Mutations in a minibinder against PhoU

The target was the phosphate-specific transport system accessory protein PhoU from a Clostridia bacterium: MELSRADARRMGGAYHVLSDIERVGDHAQNIAEYAQRCRTGTVVFSQEAIAELQQLTALVDEILDLSFSYYMKEIDLDLAAIEEKEEHIDELVAQFSANHVTRLNDNRCNAESGLIFSEILTDLERVADHAFNIAQAARNHR

The starting design was a 78-residue minibinder: DDEDERRRNFPVVLTIAMIVMRNLFKQVIIAMGLSIAELRDDDDDDEDEDERERNIRQLPKAIRAISKVLDVARRLLD

Predicted complex (target, then binder):
Amino acid sequence: MELSRADARRMGGAYHVLSDIERVGDHAQNIAEYAQRCRTGTVVFSQEAIAELQQLTALVDEILDLSFSYYMKEIDLDLAAIEEKEEHIDELVAQFSANHVTRLNDNRCNAESGLIFSEILTDLERVADHAFNIAQAARNHR
Amino acid sequence: DDEDERRRNFPVVLTIAMIVMRNLFKQVIIAMGLSIAELRDDDDDDEDEDERERNIRQLPKAIRAISKVLDVARRLLD
């Protein structure tokens, strides 16, 4: 009975981690497809938007790396530090979304480019969210 | 017994999936960065572009391959 409950909790956590990894893959596929569309020549980003994407992608790559390393017990980092990074990413996404609206209102971005920029921001935010969920599951798994 | 074997195998398959996904995401970020940089009007178009195009085209296939690894991991829990 006692072992059965611990096993059920462990299996539920494992299913959630697998789901989070699968979701990261889904968002990665979207981002890869947007990279291909950026090569068509109809997508035009301002220098400001490019810098924003470069900054955000670096941070998301970092949190994914830290979260997976934390789950695999390869690092001795406090989970709160990973949570702070996820919160910072959320703040930047909000800021970059506001900047994007300003650029659209100033006619500095065509419709296709504007849609793609917004969708990349969303996918990146989702990856960071799933990364943190995976790290969080490791604490419960212990 | 079959349950014990599944318990031993699940962490291995999960670790493989995580390592591959982490590396794949790095490749996706690199591909995005290179695609965005081309919008800066660099006139450079032969060997580097061919390699970049191959890398970008391979990413969706690699992501689908990870889905199969995740399916294996999921079956180990069932």
């Amino acid at each position: 009975m006692e072992l059965s409950r611990a096993d059920a909790r462990r299996m539920g956590g494992a299913y959630h981690v697998l789901s989070d990894i699968e979701r990261v893959g889904d968002h990665a596929q979207n981002i890869a497809e947007y990279a291909q569309r950026c090569r068509t020549g109809t997508v035009v980003f301002s220098q400001e938007a490019i810098a924003e994407l470069q900054q955000l992608t670096a941070l998301v790559d970092e949190i994914l790396d830290l979260s997976f390393s934390y789950y695999m017990k390869e690092i001795d980092l406090d989970l709160a530090a990973i949570e702070e990074k996820e919160e910072h990413i959320d703040e930047l996404v909000a800021q970059f979304s506001a900047n994007h609206v300003t650029r659209l209102n100033d006619n500095r971005c065509n419709a296709e480019s504007g849609l793609i920029f917004s969708e990349i921001l969303t996918d990146l935010e989702r990856v960071a969210d799933h990364a943190f969920n995976i790290a969080q599951a490791a604490r419960n798994h212990r | 017994d079959d349950e014990d074997e599944r318990r031993r195998n699940f962490p291995v398959v999960l670790t493989i999936a995580m390592i591959v996904m982490r590396n794949l995401f790095k490749q996706v970020i690199i591909a995005m960065g290179l695609s965005i940089a081309e919008l800066r009007d660099d006139d450079d178009d032969d060997e580097d572009e061919d390699e970049r195009e191959r890398n970008i085209r391979q990413l969706p296939k690699a992501i689908r391959a990870i889905s199969k690894v995740l399916d294996v991991a999921r079956r180990l829990l069932d």

The site was a long, mostly helical face of the target. The binder's first helix lay along hydrophobic target residues including L18, I21, L64, F68 and Y71, while its second ran past target Y15, E22, Q29 and R39. The structures and binding effects described here were all computed, and none was measured. Each candidate was made from the baseline, the best design up to that point, and compared with it.

The first candidate, R22→H, was flagged as probably far looser than the baseline. Binder R22 had packed against target D65 and F68, with a salt bridge to D65 and a hydrogen bond to S69. The variant could not be placed reliably on the target. Histidine's short, rigid, mostly uncharged side chain may have fitted poorly where a flexible one had lain.

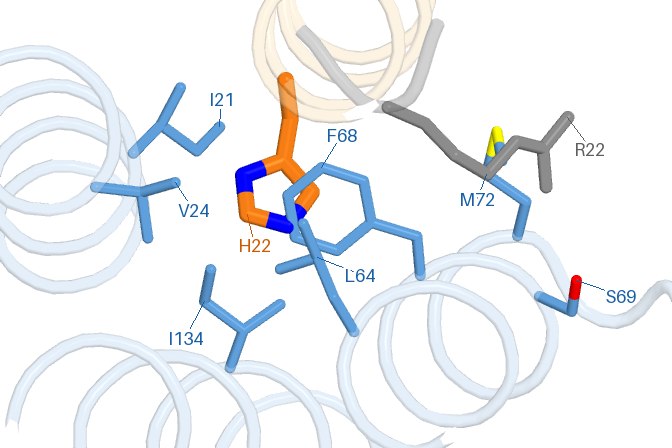
R22→H laid onto the baseline pose near target L64, F68 and S69, with the old side chain gray, the new one orange and target residues blue. Only one of the repeated predictions is pictured each time, with dashes for its possible hydrogen bonds; a bond that most other predictions lack is treated as absent in the text.

With L77→M, the resulting binder was predicted to be looser than the baseline. Near the end of the second helix, leucine had rested on target A14 and Y15. Methionine kept Y15 but traded A14 for M11, and binder L14 picked up target L18. The more flexible chain perhaps sat less snugly than branched leucine.

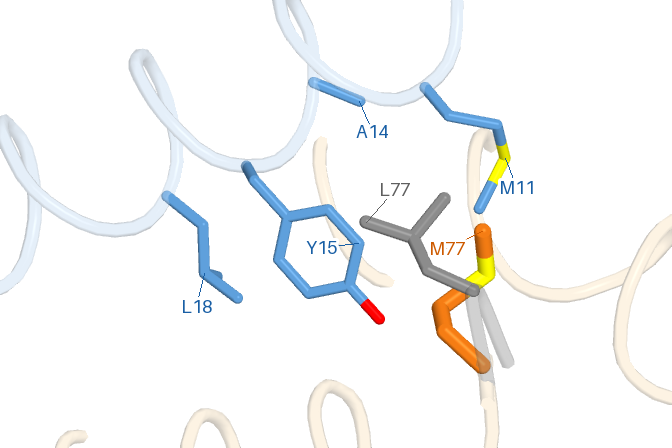
L77→M beside target M11, A14 and Y15.

When it came to R7→W with I29→E, predicted binding got much worse, and no dependable complex emerged. Binder R7 had made no lasting contact, whereas I29 had packed on target T57. Glutamate would have brought a negative charge close to target D61, a plausible cost, although the two mutations were not separated.

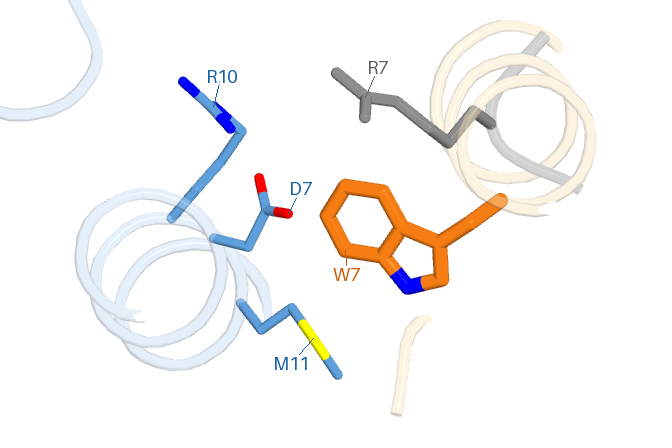
R7→W laid onto the baseline pose near target D7, R10 and M11.

F25→Y came out as probably far looser, with no trustworthy pose. Binder F25 had sat in the middle of the first helix's binding face, among target A28, V60, D61, L64 and V127. Tyrosine adds only a hydroxyl, so this largely hydrophobic pocket likely lacked the room or a hydrogen-bond partner for it.

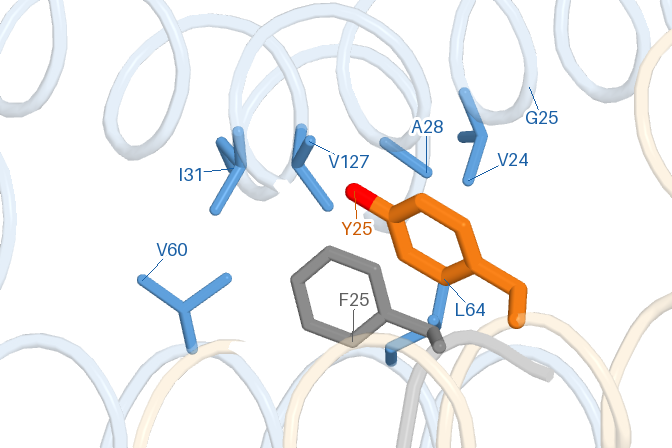
F25→Y laid onto the baseline pose among target A28, V60, L64 and V127.

Evaluating E38→G gave a binder expected to be much weaker, whose position on the target was uncertain. Binder E38, in the loop between the helices, had formed a salt bridge with target R39. Glycine could not replace that charge and may also have made the loop too mobile.

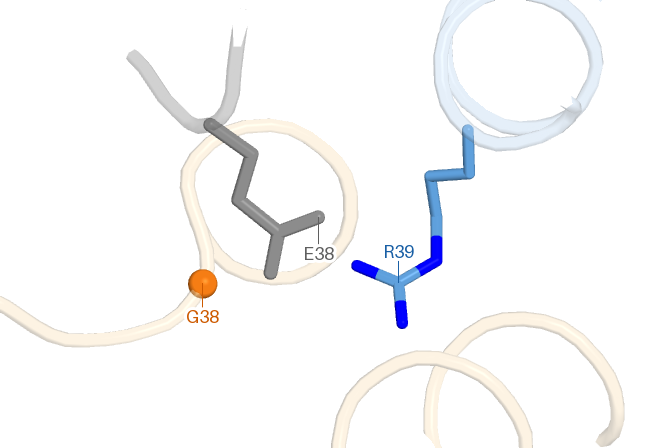
E38→G laid onto the baseline pose beside target R39.

For D78→W, modelled binding got worse. The binder's terminal aspartate had hydrogen-bonded to target Y15, while tryptophan only grazed target M11. Binder R74 gained packing on target L18, but the exchange of a polar bond for a large, mostly unused ring seemed to outweigh it.

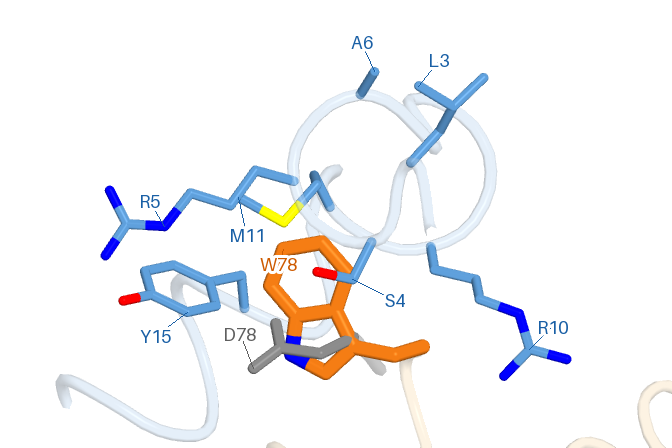
D78→W near target M11 and Y15.

The candidate combining L14→K, M18→Y, L39→R and E53→F was probably far looser and had no reliable pose. Binder L14 had packed on target Y71, M18 on target I21, F68, Y71 and M72, and L39 on target F45. Binder E53 had paired with target R39. The mutations put charges at two hydrophobic contacts, stiffened a third and removed a salt bridge, any of which could have been responsible.

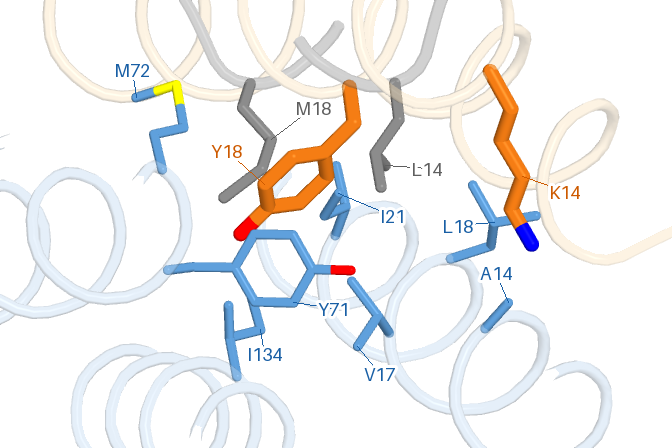
M18→Y and L14→K laid onto the baseline pose near target L18, I21, Y71 and M72.

L77→W produced a binder predicted to hold the target more loosely. Tryptophan lay on target M11, G12 and Y15 and, like methionine, left A14. Binder L14 and P60 gained packing, but the hydrogen bond from binder D78 to target Y15 disappeared. The bulky ring may have unsettled the end of the helix.

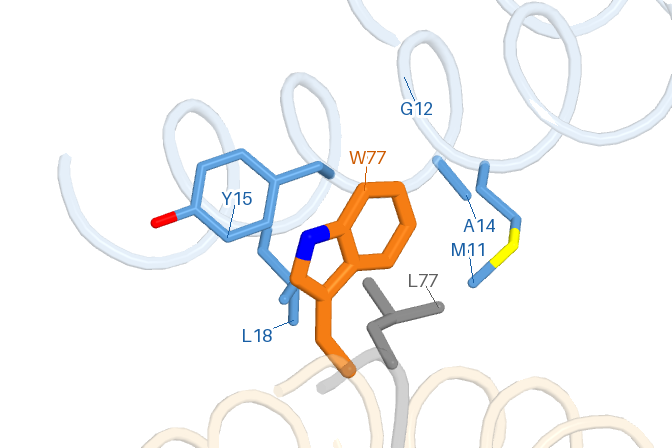
L77→W beside target M11, G12, A14 and Y15.

With F25→L, S35→W, I36→K and R74→H together, computed binding fell sharply and the pose was unresolved. Leucine would have filled less of the pocket around binder F25. Tryptophan replaced a small serine hydrogen-bonded to the backbone of target A35, lysine put charge where isoleucine had met target I50 and L53, and histidine was unlikely to keep the salt bridge to target E22. The loss could not be assigned to any one mutation.

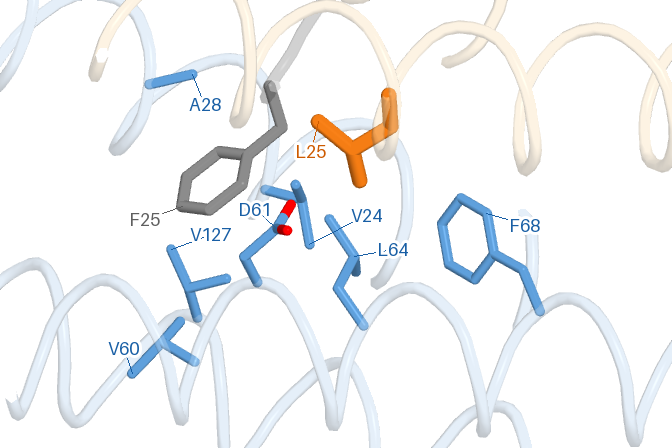
F25→L laid onto the baseline pose among target A28, V60, L64 and V127.

I36→V with L70→K was flagged as probably tighter, and this candidate became the baseline. At the end of the first helix, valine packed on target C38 and F45 instead of I50 and L53. In the second helix, leucine had lain on target I21 and E22. Lysine packed on target E22 and G25, formed a salt bridge with D26 and hydrogen-bonded to Q29. A long, positive side chain plausibly suited this acidic stretch, although valine's share of the gain was unknown. Smaller contacts also rearranged, with binder L14 reaching target L18 and binder L77 leaving target A14.

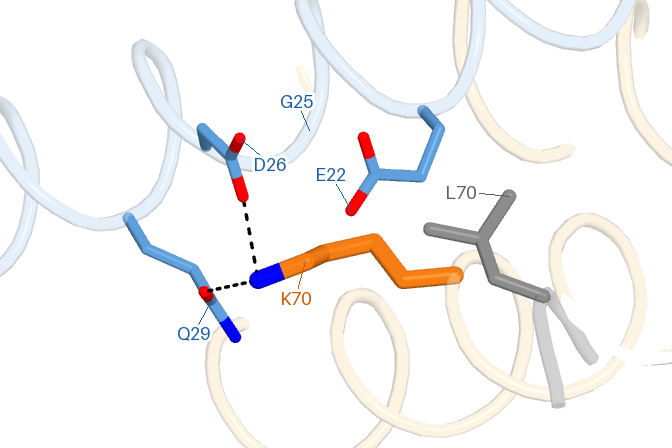
L70→K near target E22, G25, D26 and Q29, with the old binder laid onto the new pose.

The binder carrying D48→I was predicted to be tighter, and the mutation was kept. Neither residue at this position, early in the second helix, touched the target consistently, so the contacts did not explain the gain. Removing one charge from a very acidic stretch of the binder may have steadied the helix.

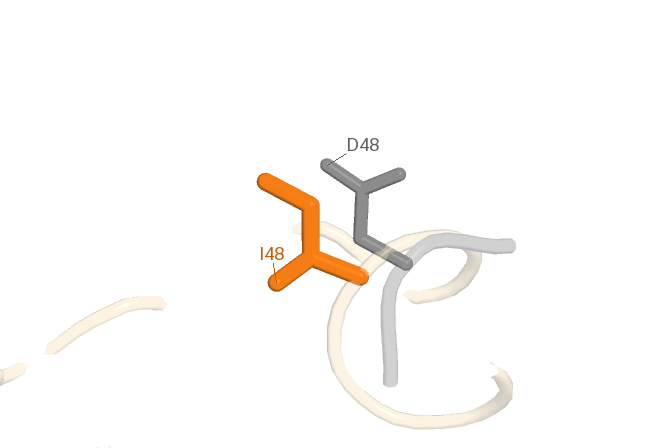
D48→I, with no target residue near enough to be drawn.

As for R22→V with L59→Q, predicted binding got much worse, leaving no credible pose. Binder R22 had packed on target D65 and F68 and formed a salt bridge with D65, while L59 had covered target A32, A35 and Q36. Valine is short and favors helices poorly, and glutamine put a polar group against two alanines. Either might have caused the loss.

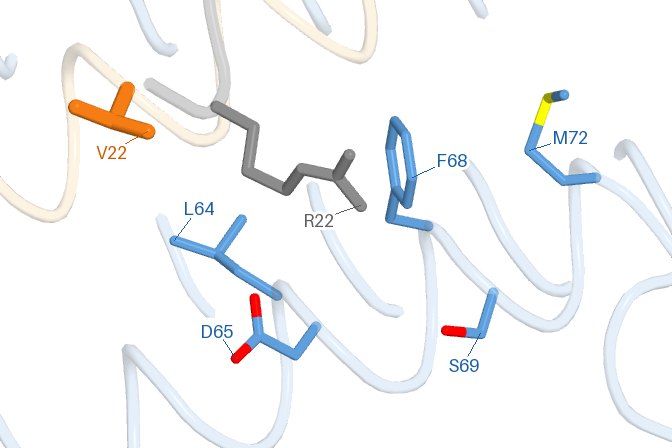
R22→V near target L64, D65 and F68.

M18→I with I29→Y was probably far looser, and again the binder could not be placed with confidence. Methionine had fitted among target I21, F68, Y71 and M72, where branched isoleucine might not reach. Tyrosine might have crowded target T57 and D61, against which binder I29 had packed. Neither mutation was tried alone.

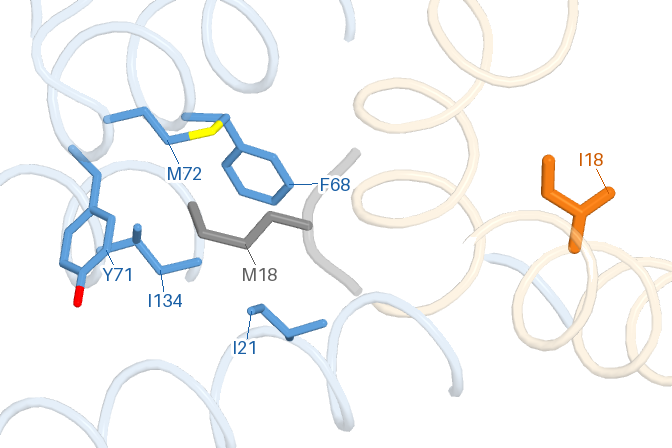
M18→I laid onto the baseline pose among target I21, F68, Y71 and M72.

P11→F gave a binder modelled as tighter, and it became the baseline. Proline, in the first helix, had made no regular contact. Phenylalanine packed on target R10, M11 and A14, and neighboring binder F10 also reached target M11, though binder S35 and A73 lost some packing. The gain likely came from covering more hydrophobic surface, perhaps helped by removing a proline from a helix.

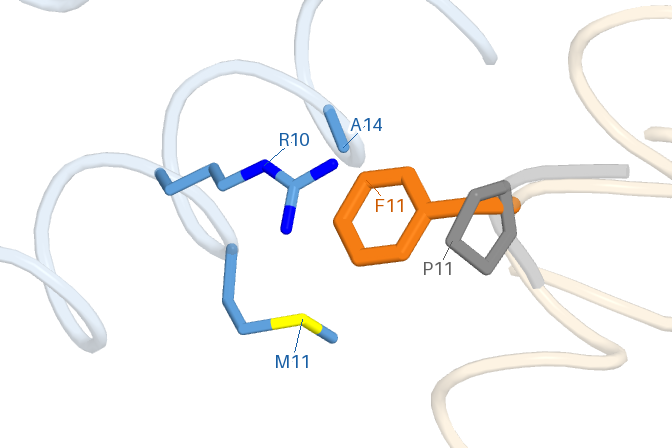
P11→F against target R10, M11 and A14.

In the case of T15→R with R22→L, predicted binding stayed about where it was, and neither mutation was kept. Binder T15 had only brushed target M72, whereas arginine packed on it and formed a salt bridge with target E74. Binder R22 had no salt bridge in this baseline, and leucine preserved its packing on target D65 and F68 while adding L64. This suggested that fit mattered more than charge at position 22, although a gain from one mutation could have hidden a loss from the other.

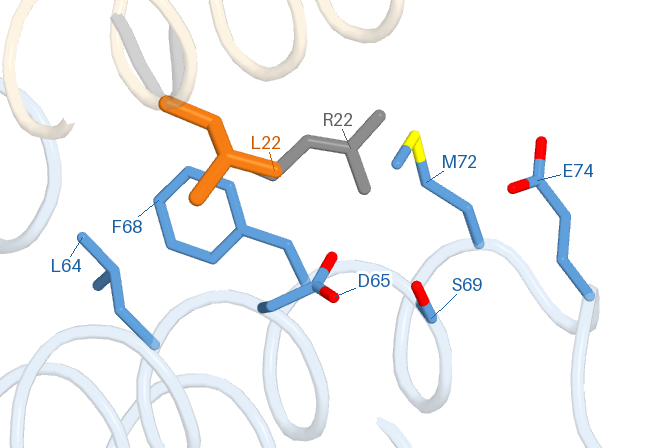
R22→L beside target L64, D65 and F68.

The candidate with T15→R, G33→L, R52→L and P60→K was flagged as probably tighter, and all four mutations were carried forward. Binder R15 again met target M72 and E74. Binder G33 and R52 had lacked stable contacts, but L33 packed on target L53 and Q54, and L52 on target A32, A35 and Q36. Binder P60 had only skimmed target Q36, while K60 packed on target Q29. The pose shifted, giving binder R7 a salt bridge to target D7 and taking binder F25 off target A28. Wider packing and helices freed of a glycine and a proline could both have helped, but no single mutation could be credited.

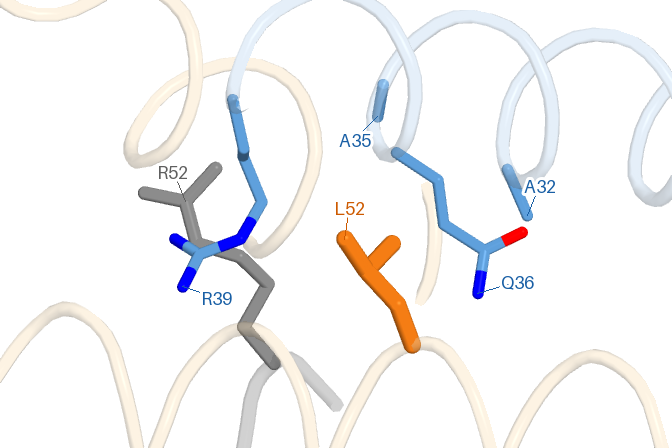
R52→L near target A32, A35 and Q36, with the old binder laid onto the new pose.

That candidate was the best overall, with a confidently modelled interface and far better predicted binding than the start. It carried P11→F, T15→R, G33→L, I36→V, D48→I, R52→L, P60→K and L70→K. In its pose, binder I48 touched target R39, and binder K70 paired with target E22 rather than D26.

The final sequence was: DDEDERRRNFFVVLRIAMIVMRNLFKQVIIAMLLSVAELRDDDDDDEIEDELERNIRQLKKAIRAISKVKDVARRLLD

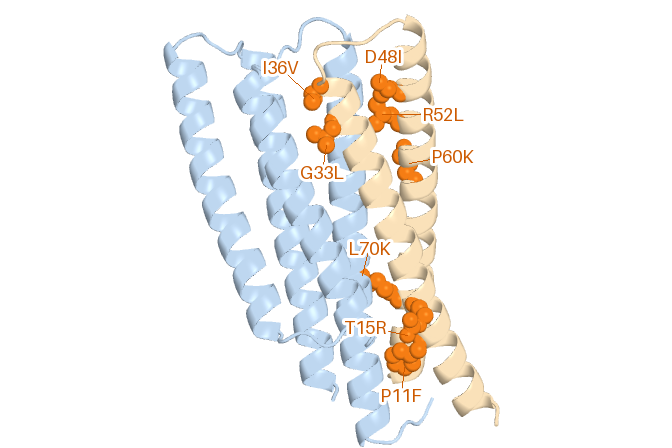
The final complex, with the target pale blue, the binder pale orange and side chains that differed from the start as orange spheres.

The predictions favored a continuous hydrophobic face on the binder's first helix. F10, F11 and L14 covered the target around A14, M18 lay among target I21, F68, Y71 and M72, and F25 filled the pocket at target V60, L64 and V127. Binder M21, V28, I29, M32, L33 and V36 extended that strip, with L52, I56 and L59 alongside on the second helix. Of the mutations that added packing, only P11→F gave a gain on its own.

Around this core, the favored designs placed long positive side chains at binder positions 7, 15, 22 and 70, facing target D7, E74, D65 and E22, though leucine appeared tolerable at 22. Acidic binder residues faced target R39, first including E38 and finally D45 and E49. The predictions argued against tyrosine at binder position 25, histidine at 22, glycine at 38, methionine or tryptophan at 77, and tryptophan at 78. More tentatively, since these mutations came in groups, they discouraged charges in the hydrophobic strip and changes of shape at M18 and I29.